# Mutating a nanobody against a PepSY domain

The surface covered by this nanobody lay on the β-strands of a PepSY domain-containing protein from Gammaproteobacteria, where greasy side chains mix with positively charged ones. All structures and binding changes described here were computed, and none was observed in an experiment.

Target sequence: MKTLIKYLCIVFLLMVSRNIYAAPVNISQQQAASIAQQVNAGRVLGVKRKGDTYQVKILLGNGEVKIIQVDVSSGKIK

Starting nanobody: QVQLVESGGGLVQAGGSLRLSCAASGSIANANAVGWYRQAPGKQRELVAAIFRDGALYYADSVKGRFTLSRDNAKNTVYLQMNSLKPEDTAVYYCNVIIDDDYWGQGTQVTVSS

The two are predicted to dock like this:
């Protein structure tokens, strides 16, 4: 009984550790476009990487063209 | 690299018409967006008209019914037919093509006199 519980805890810790040590992969341009559209509904005109950010150009429903900056590593809107 | 050359601008009286052309040095058939912006003195550049990859069209409210955007993929050319021109349409008109990056022409001046 104690031995099985010990193996279950080790496997659980290994799975959690793998998730903790897994570096987030950089998001793709398609993911950046999707993230930007979630906060500003519109048609994506293009995506351009500028250093650590994606510049997502969106045509909004009111006719405004806006550039949304999305972090390449985290996907956060800046 | 895609180079864009605008032509067809000039001076025209109010109520007149102009046809702008934008010749691309390479294929624009797969562009995400193709269209025209304009910038009047002291104002920000604004989108006038665009054709998207799916064939959808956009026109600014100020030009709807007067301007017609079209493209000829065989000639890699984009056209803006401008009818019923108003002095408020006076601006530098810029061709824009979005593929992987933005490509811009040098601009062509349109001046509408009253």
């Amino acid at each position: 009984m104690k031995t099985l519980i010990k193996y279950l805890c080790i496997v659980f810790l290994l799975m959690v550790s793998r998730n903790i040590y897994a570096a987030p992969v950089n998001i793709s341009q398609q993911q950046a476009a999707s993230i930007a559209q979630q906060v500003n509904a519109g048609r994506v005109l293009g995506v351009k990487r500028k250093g650590d950010t994606y510049q997502v150009k969106i045509l909004l429903g009111n006719g405004e063209v806006k550039i949304i900056q999305v972090d390449v590593s985290s996907g956060k809107i800046k | 690299q895609v180079q864009l050359v605008e032509s067809g601008g000039g001076l025209v009286q109010a109520g007149g018409s102009l046809r702008l052309s934008c010749a691309a040095s390479g294929s624009i058939a797969n562009a995400n967006a193709v269209g025209w912006y304009r910038q009047a003195p002291g104002k920000q550049r604004e989108l006038v008209a665009a054709i998207f990859r799916d064939g959808a069209l956009y026109y600014a409210d100020s030009v709807k019914g007067r301007f017609t955007l079209s493209r000829d993929n065989a000639k890699n050319t984009v056209y803006l037919q401008m009818n019923s021109l108003k002095p408020e349409d006076t601006a530098v008109y810029y061709c824009n093509v979005i593929i992987d990056d933005d490509y811009w022409g040098q601009g062509t001046q349109v001046t509408v006199s009253s």

Residues are numbered sequentially along each chain, not by an antibody scheme, and CDR1 to CDR3 are the nanobody's binding loops. Every mutation was made in the binder, on the running best, which was initially the starting nanobody.

## Variant 1: F52L and D102T

Once F52L and D102T were introduced, the predicted interaction with the target weakened. The first removed an aromatic ring from CDR2, and the second a negative charge from CDR3. Neither this variant nor the starting design could be placed reliably on the target, so contacts offered no explanation. Both mutations were dropped.

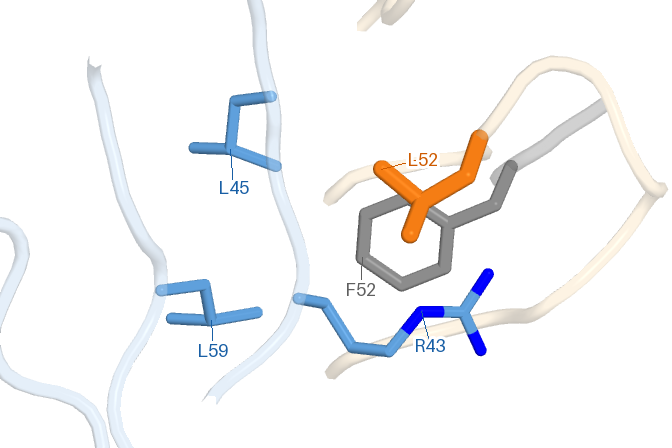
F52L near target R43, L45 and L59, with the old side chain gray, the new one orange and target residues blue. Only one of the repeated predictions is pictured each time, with dashes for its possible hydrogen bonds; the discussion ignores those that don't recur across predictions.

## Variant 2: A56S and I98F

As a result of A56S and I98F, predicted affinity was neither gained nor lost to any clear degree. A hydroxyl in CDR2 and an aromatic ring in CDR3 left the binding position uncertain, and the starting design remained the running best.

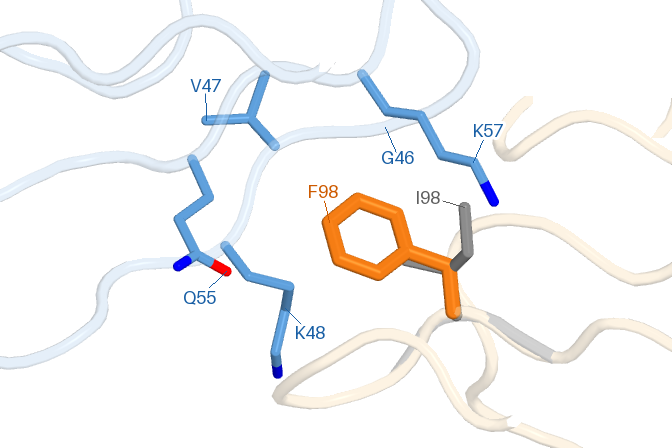
I98F near target G46, V47, K48, Q55 and K57, with the old binder laid onto the new pose.

## Variant 3: A56S

A56S alone made the nanobody bind about the same in the prediction. The model still could not settle on a complex, so the serine had no identifiable partner. It was not retained.

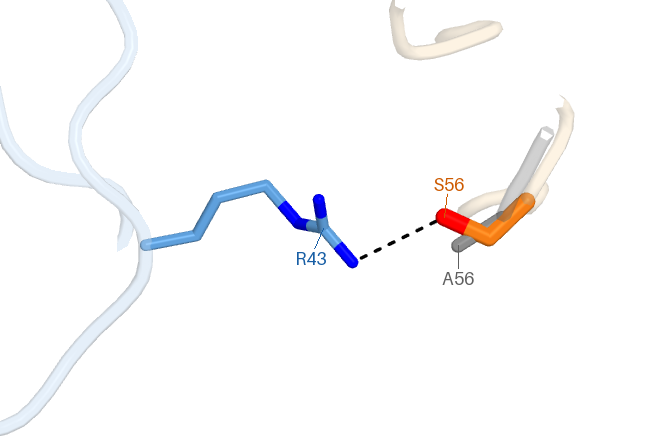
A56S near target R43.

## Variant 4: A33N

The binder with A33N was predicted to outbind the running best by a wide margin. A well-defined complex appeared, with the new CDR1 asparagine resting against target L45. Asparagine reaches farther than alanine and adds a polar amide, either of which may have helped seat the loop. This variant became the running best.

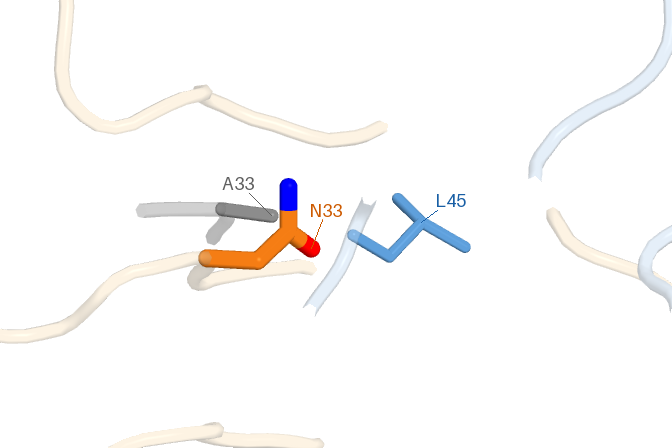
A33N beside target L45.

## Variant 5: A56H, Y58K and D102G

Once A56H, Y58K and D102G were introduced, the modelled interaction weakened sharply and the binder's position became uncertain. In the running best, A56 had grazed target R43, Y58 had lain against target L59, and D102 had formed a salt bridge with target K57. Trading a ring for a positive charge while removing an acid plausibly suited this basic surface poorly, though no single mutation could be blamed. All were discarded.

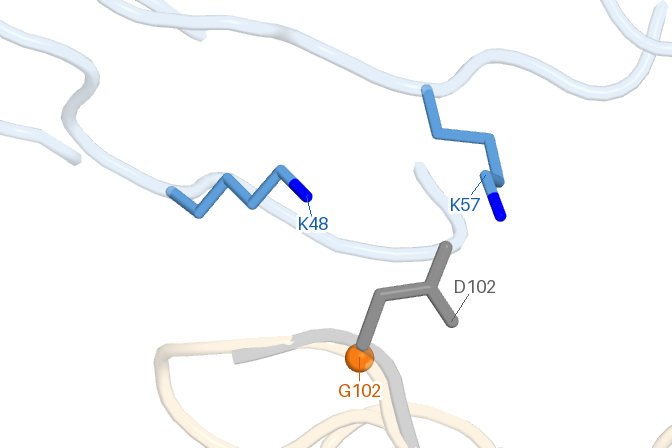
D102G near target K48 and K57, with the variant laid onto the earlier design's pose.

## Variant 6: N33V, A56H and Y58M

As a result of N33V, A56H and Y58M, much predicted affinity was lost, along with any dependable docking. The mutations replaced the asparagine on target L45, enlarged the residue beside target R43, and removed the ring on target L59. Valine and methionine are hydrophobic, but offering grease to those leucines was not enough in this combination, which was dropped.

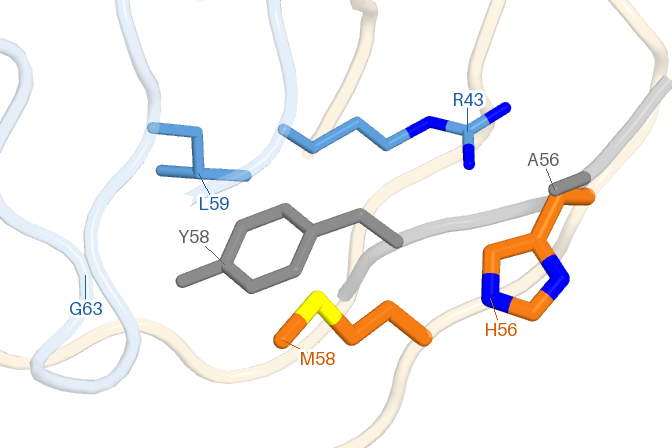
Y58M and A56H near target R43, L59 and G63.

## Variant 7: A56S and I99S

A56S and I99S made the nanobody bind far worse in the model, and its placement became unreliable. A56 had only brushed target R43, and I99 in CDR3 had no lasting target contact, so the contacts did not explain the loss. The running best was unchanged.

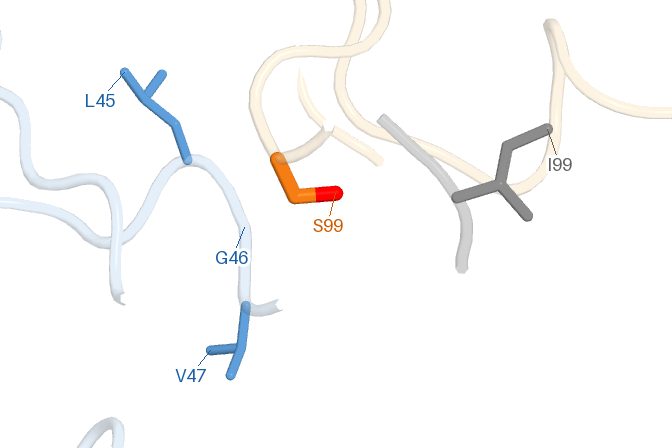
I99S near target L45, G46 and V47, with the variant laid onto the earlier design's pose.

## Variant 8: D102N

The binder with D102N was predicted to fall far short of the running best. Asparagine is close to aspartate in shape but lacks its charge, so it could not preserve the salt bridge to target K57. The complex lost definition, suggesting that this charge pair anchored the design at this stage. D102 was kept.

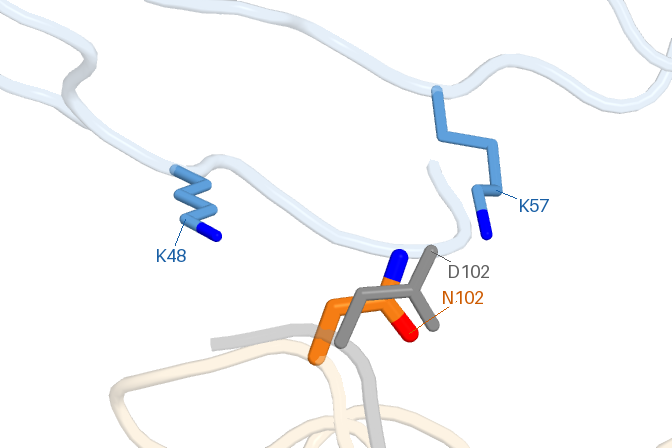
D102N near target K48 and K57.

## Variant 9: I98Y and I99S

Once I98Y and I99S were introduced, the predicted interaction weakened. I98 had rested on target L45 and G46, whereas the larger tyrosine left L45 and spread over target G46, V47, K48 and K57. Binder position 99 made no persistent contact either way. The broader footprint did not explain the decline, and the pair was set aside.

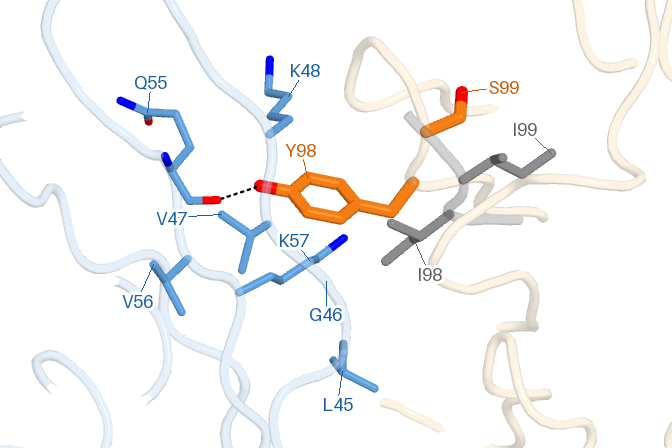
I98Y and I99S near target L45 to K48 and Q55 to K57.

## Variant 10: A56S and I98Y

As a result of A56S and I98Y, predicted affinity was gained. S56 hydrogen-bonded to target R43, which alanine had merely skimmed. Y98 kept isoleucine's contacts with target L45 and G46, reached target K57, and hydrogen-bonded to the backbone of target V47. Elsewhere, binder N33 gained a hydrogen bond to the backbone of target L45, framework Y37 gained one to target K57, and binder D101 settled against target K48.

Both mutations were carried forward. Each had fared poorly alongside I99S, which cast suspicion on that mutation, although it was never tested alone.

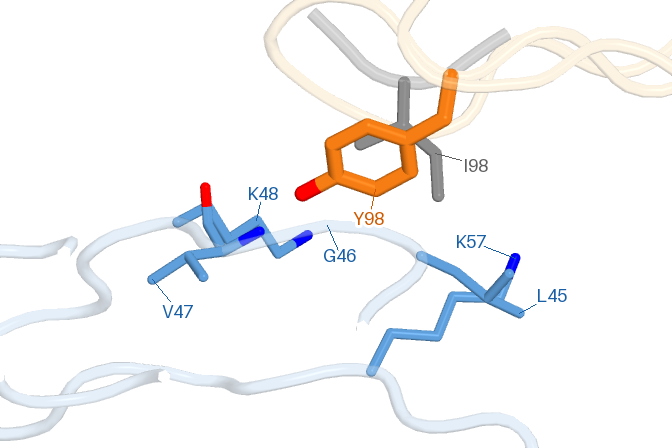
I98Y near target L45, G46, V47, K48 and K57.

## Variant 11: L57T, I99S and D100A

L57T, I99S and D100A made the nanobody bind better in the prediction. In CDR2, L57 had lacked a steady partner, but T57 formed a backbone hydrogen bond to target R43. Binder S99 now skimmed target V47 and K48, while A100 kept only the light touch on K48 where D100 had brushed both.

The interface also shifted elsewhere. Binder N33 gained a hydrogen bond to the backbone of target V44, binder N96 gained one to target K57, and Y98 leaned on target V47. Lost were binder D54's salt bridge to target R43, D101's packing against target K48, and Y98's earlier hydrogen bond to the V47 backbone. All three mutations entered the running best, without individual credit. I99S was evidently acceptable in this setting.

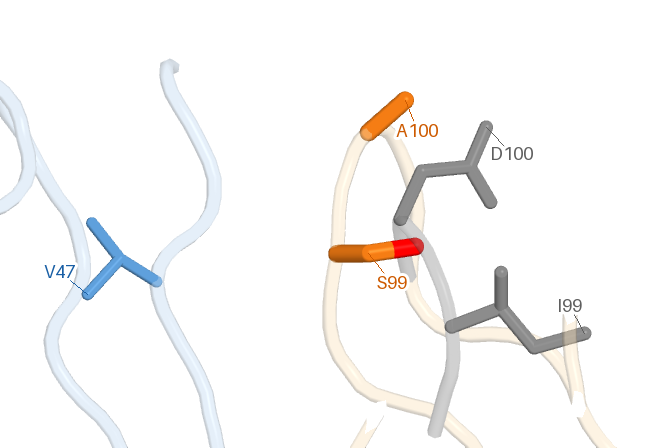
D100A and I99S near target V47.

## Variant 12: Y98I and S99D

The binder with Y98I and S99D greatly underperformed the running best in the model and could not be positioned with confidence. Y98 had covered target G46, V47, K48, Q55, K57 and I67, with its own backbone hydrogen-bonded to that of V47. S99 had been peripheral. Losing the ring was a likely cause, though the new acid may have contributed. Neither mutation was kept.

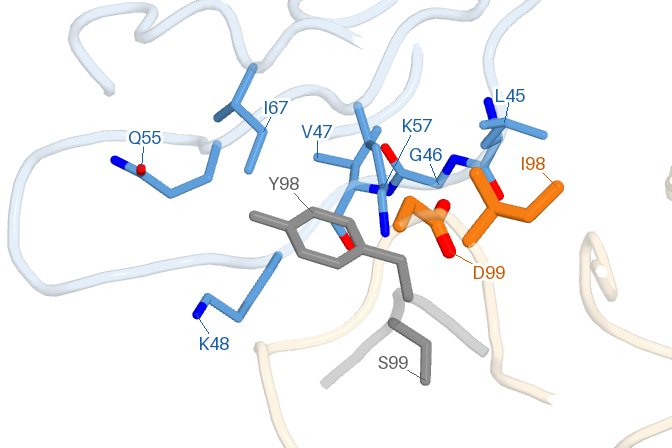
Y98I and S99D near target L45 to K48, Q55, K57 and I67, with the variant laid onto the earlier design's pose.

## Variant 13: Y98A

Once Y98A was introduced, the computed interaction weakened greatly. Alanine reached only target L45, and the hydrogen bonds from binder Y37 to target K57 and from binder T57 to target R43 disappeared too. This single mutation isolated the tyrosine's importance. Its ring probably lay over the surface left open by target G46, which has no side chain, and steadied the wider interface. Y98 stayed.

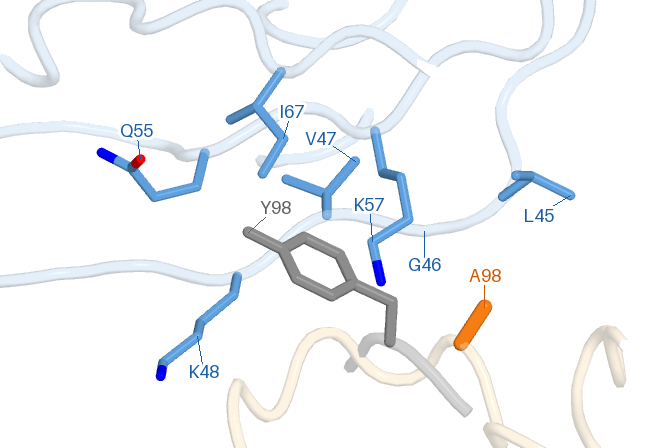
Y98A near target L45 to K48, Q55, K57 and I67.

## Variant 14: S56L and Y98S

As a result of S56L and Y98S, predicted affinity fell steeply and no trustworthy complex remained. Leucine could not reproduce the hydrogen bond from S56 to target R43. Serine at binder position 98 offered a hydroxyl but none of the ring's broad coverage. The two effects could not be separated, and both mutations were dropped.

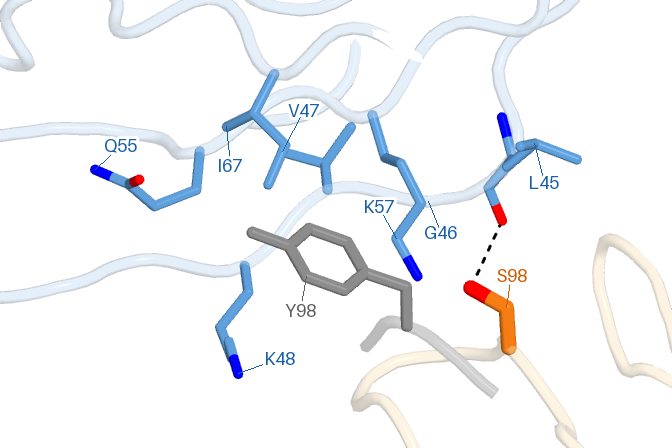
Y98S near target L45 to K48, Q55, K57 and I67.

## Variant 15: D101W and D102A

D101W and D102A made modelled binding far worse and left the docking uncertain. By now D101 only grazed target K48, and D102 only grazed target K48 and K57, so direct contacts explained little. The acids may have provided longer-range attraction to the lysines, or tryptophan may have disturbed CDR3. Both aspartates were retained.

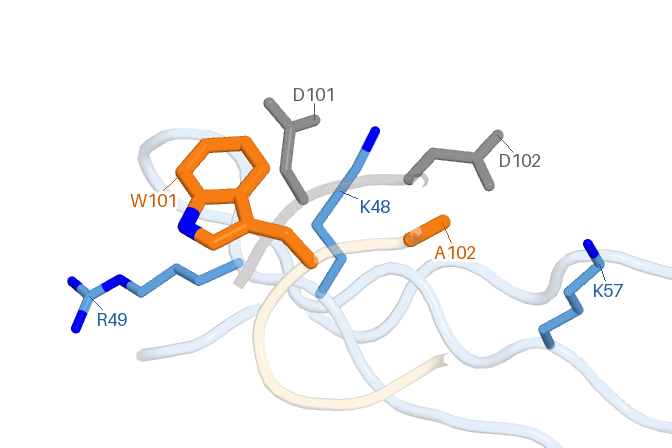
D102A and D101W near target K48, R49 and K57, with the variant laid onto the earlier design's pose.

## Variant 16: T57W

The binder with T57W was predicted to trail the running best badly. The backbone hydrogen bond to target R43 gave way to a glancing contact. Since that bond did not use threonine's side chain, the bulky, rigid indole may have shifted CDR2 out of position. T57 was kept.

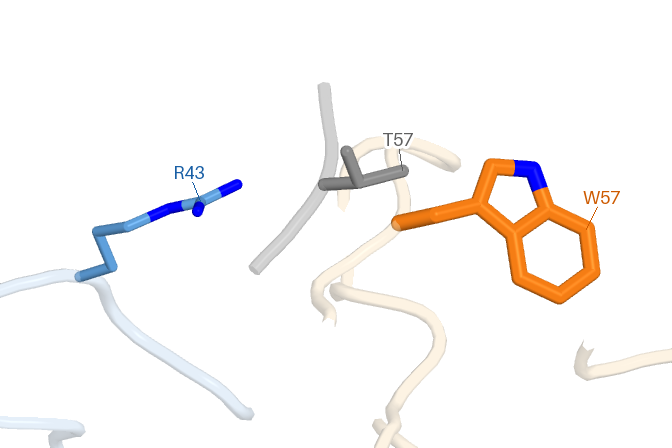
T57W near target R43.

## Variant 17: T57R and A100E

Once T57R and A100E were introduced, the predicted interaction persisted essentially unaltered. Binder R57 preserved the backbone hydrogen bond to target R43, suggesting that a long, flexible side chain could fit where tryptophan had not. E100, like alanine, only brushed target K48 and formed no salt bridge. The running best stood.

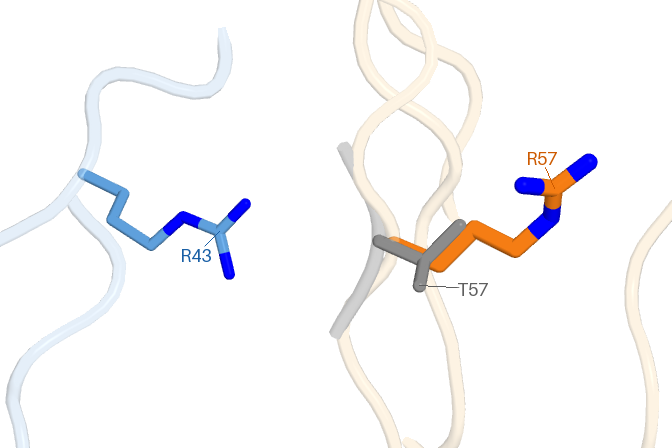
T57R near target R43.

## What the predictions favored

The best design was variant 11, carrying A33N, A56S, L57T, I98Y, I99S and D100A. It was predicted to bind far better than the start, with a confidently modelled interface.

Final nanobody: QVQLVESGGGLVQAGGSLRLSCAASGSIANANNVGWYRQAPGKQRELVAAIFRDGSTYYADSVKGRFTLSRDNAKNTVYLQMNSLKPEDTAVYYCNVYSADDYWGQGTQVTVSS

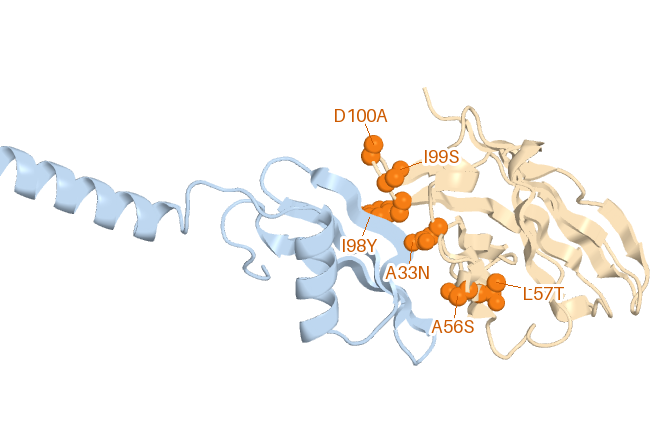
The final complex, with the target pale blue, the binder pale orange and side chains that differ from the start as orange spheres.

The predictions favored a binder that combined packing across the target's strands with hydrogen bonds to their backbone. Asparagine at binder position 33 did both, meeting the backbone of target V44 and L45 while resting on L45. Tyrosine at position 98 spanned the patch from target G46 to I67. Hydrophobic support came from binder F52 on target R43 and L45, Y58 on target L59, and framework L47 on target L59 and V65, although these were not tested singly.

The target's basic residues were best met by polar partners. R43 was served by a small hydroxyl side chain at binder position 56 and the backbone at position 57, where threonine or arginine fitted. Target K57 was served by binder Y37 and N96. The predictions also favored keeping the acidic D101 and D102 nearby, whereas position 100 appeared tolerant.

The clearest changes to avoid were shrinking binder Y98, placing tryptophan at position 57, and removing the charge at position 102. Variants with histidine or leucine at position 56, or without Y58, also fared badly in the predictions, though always alongside other mutations.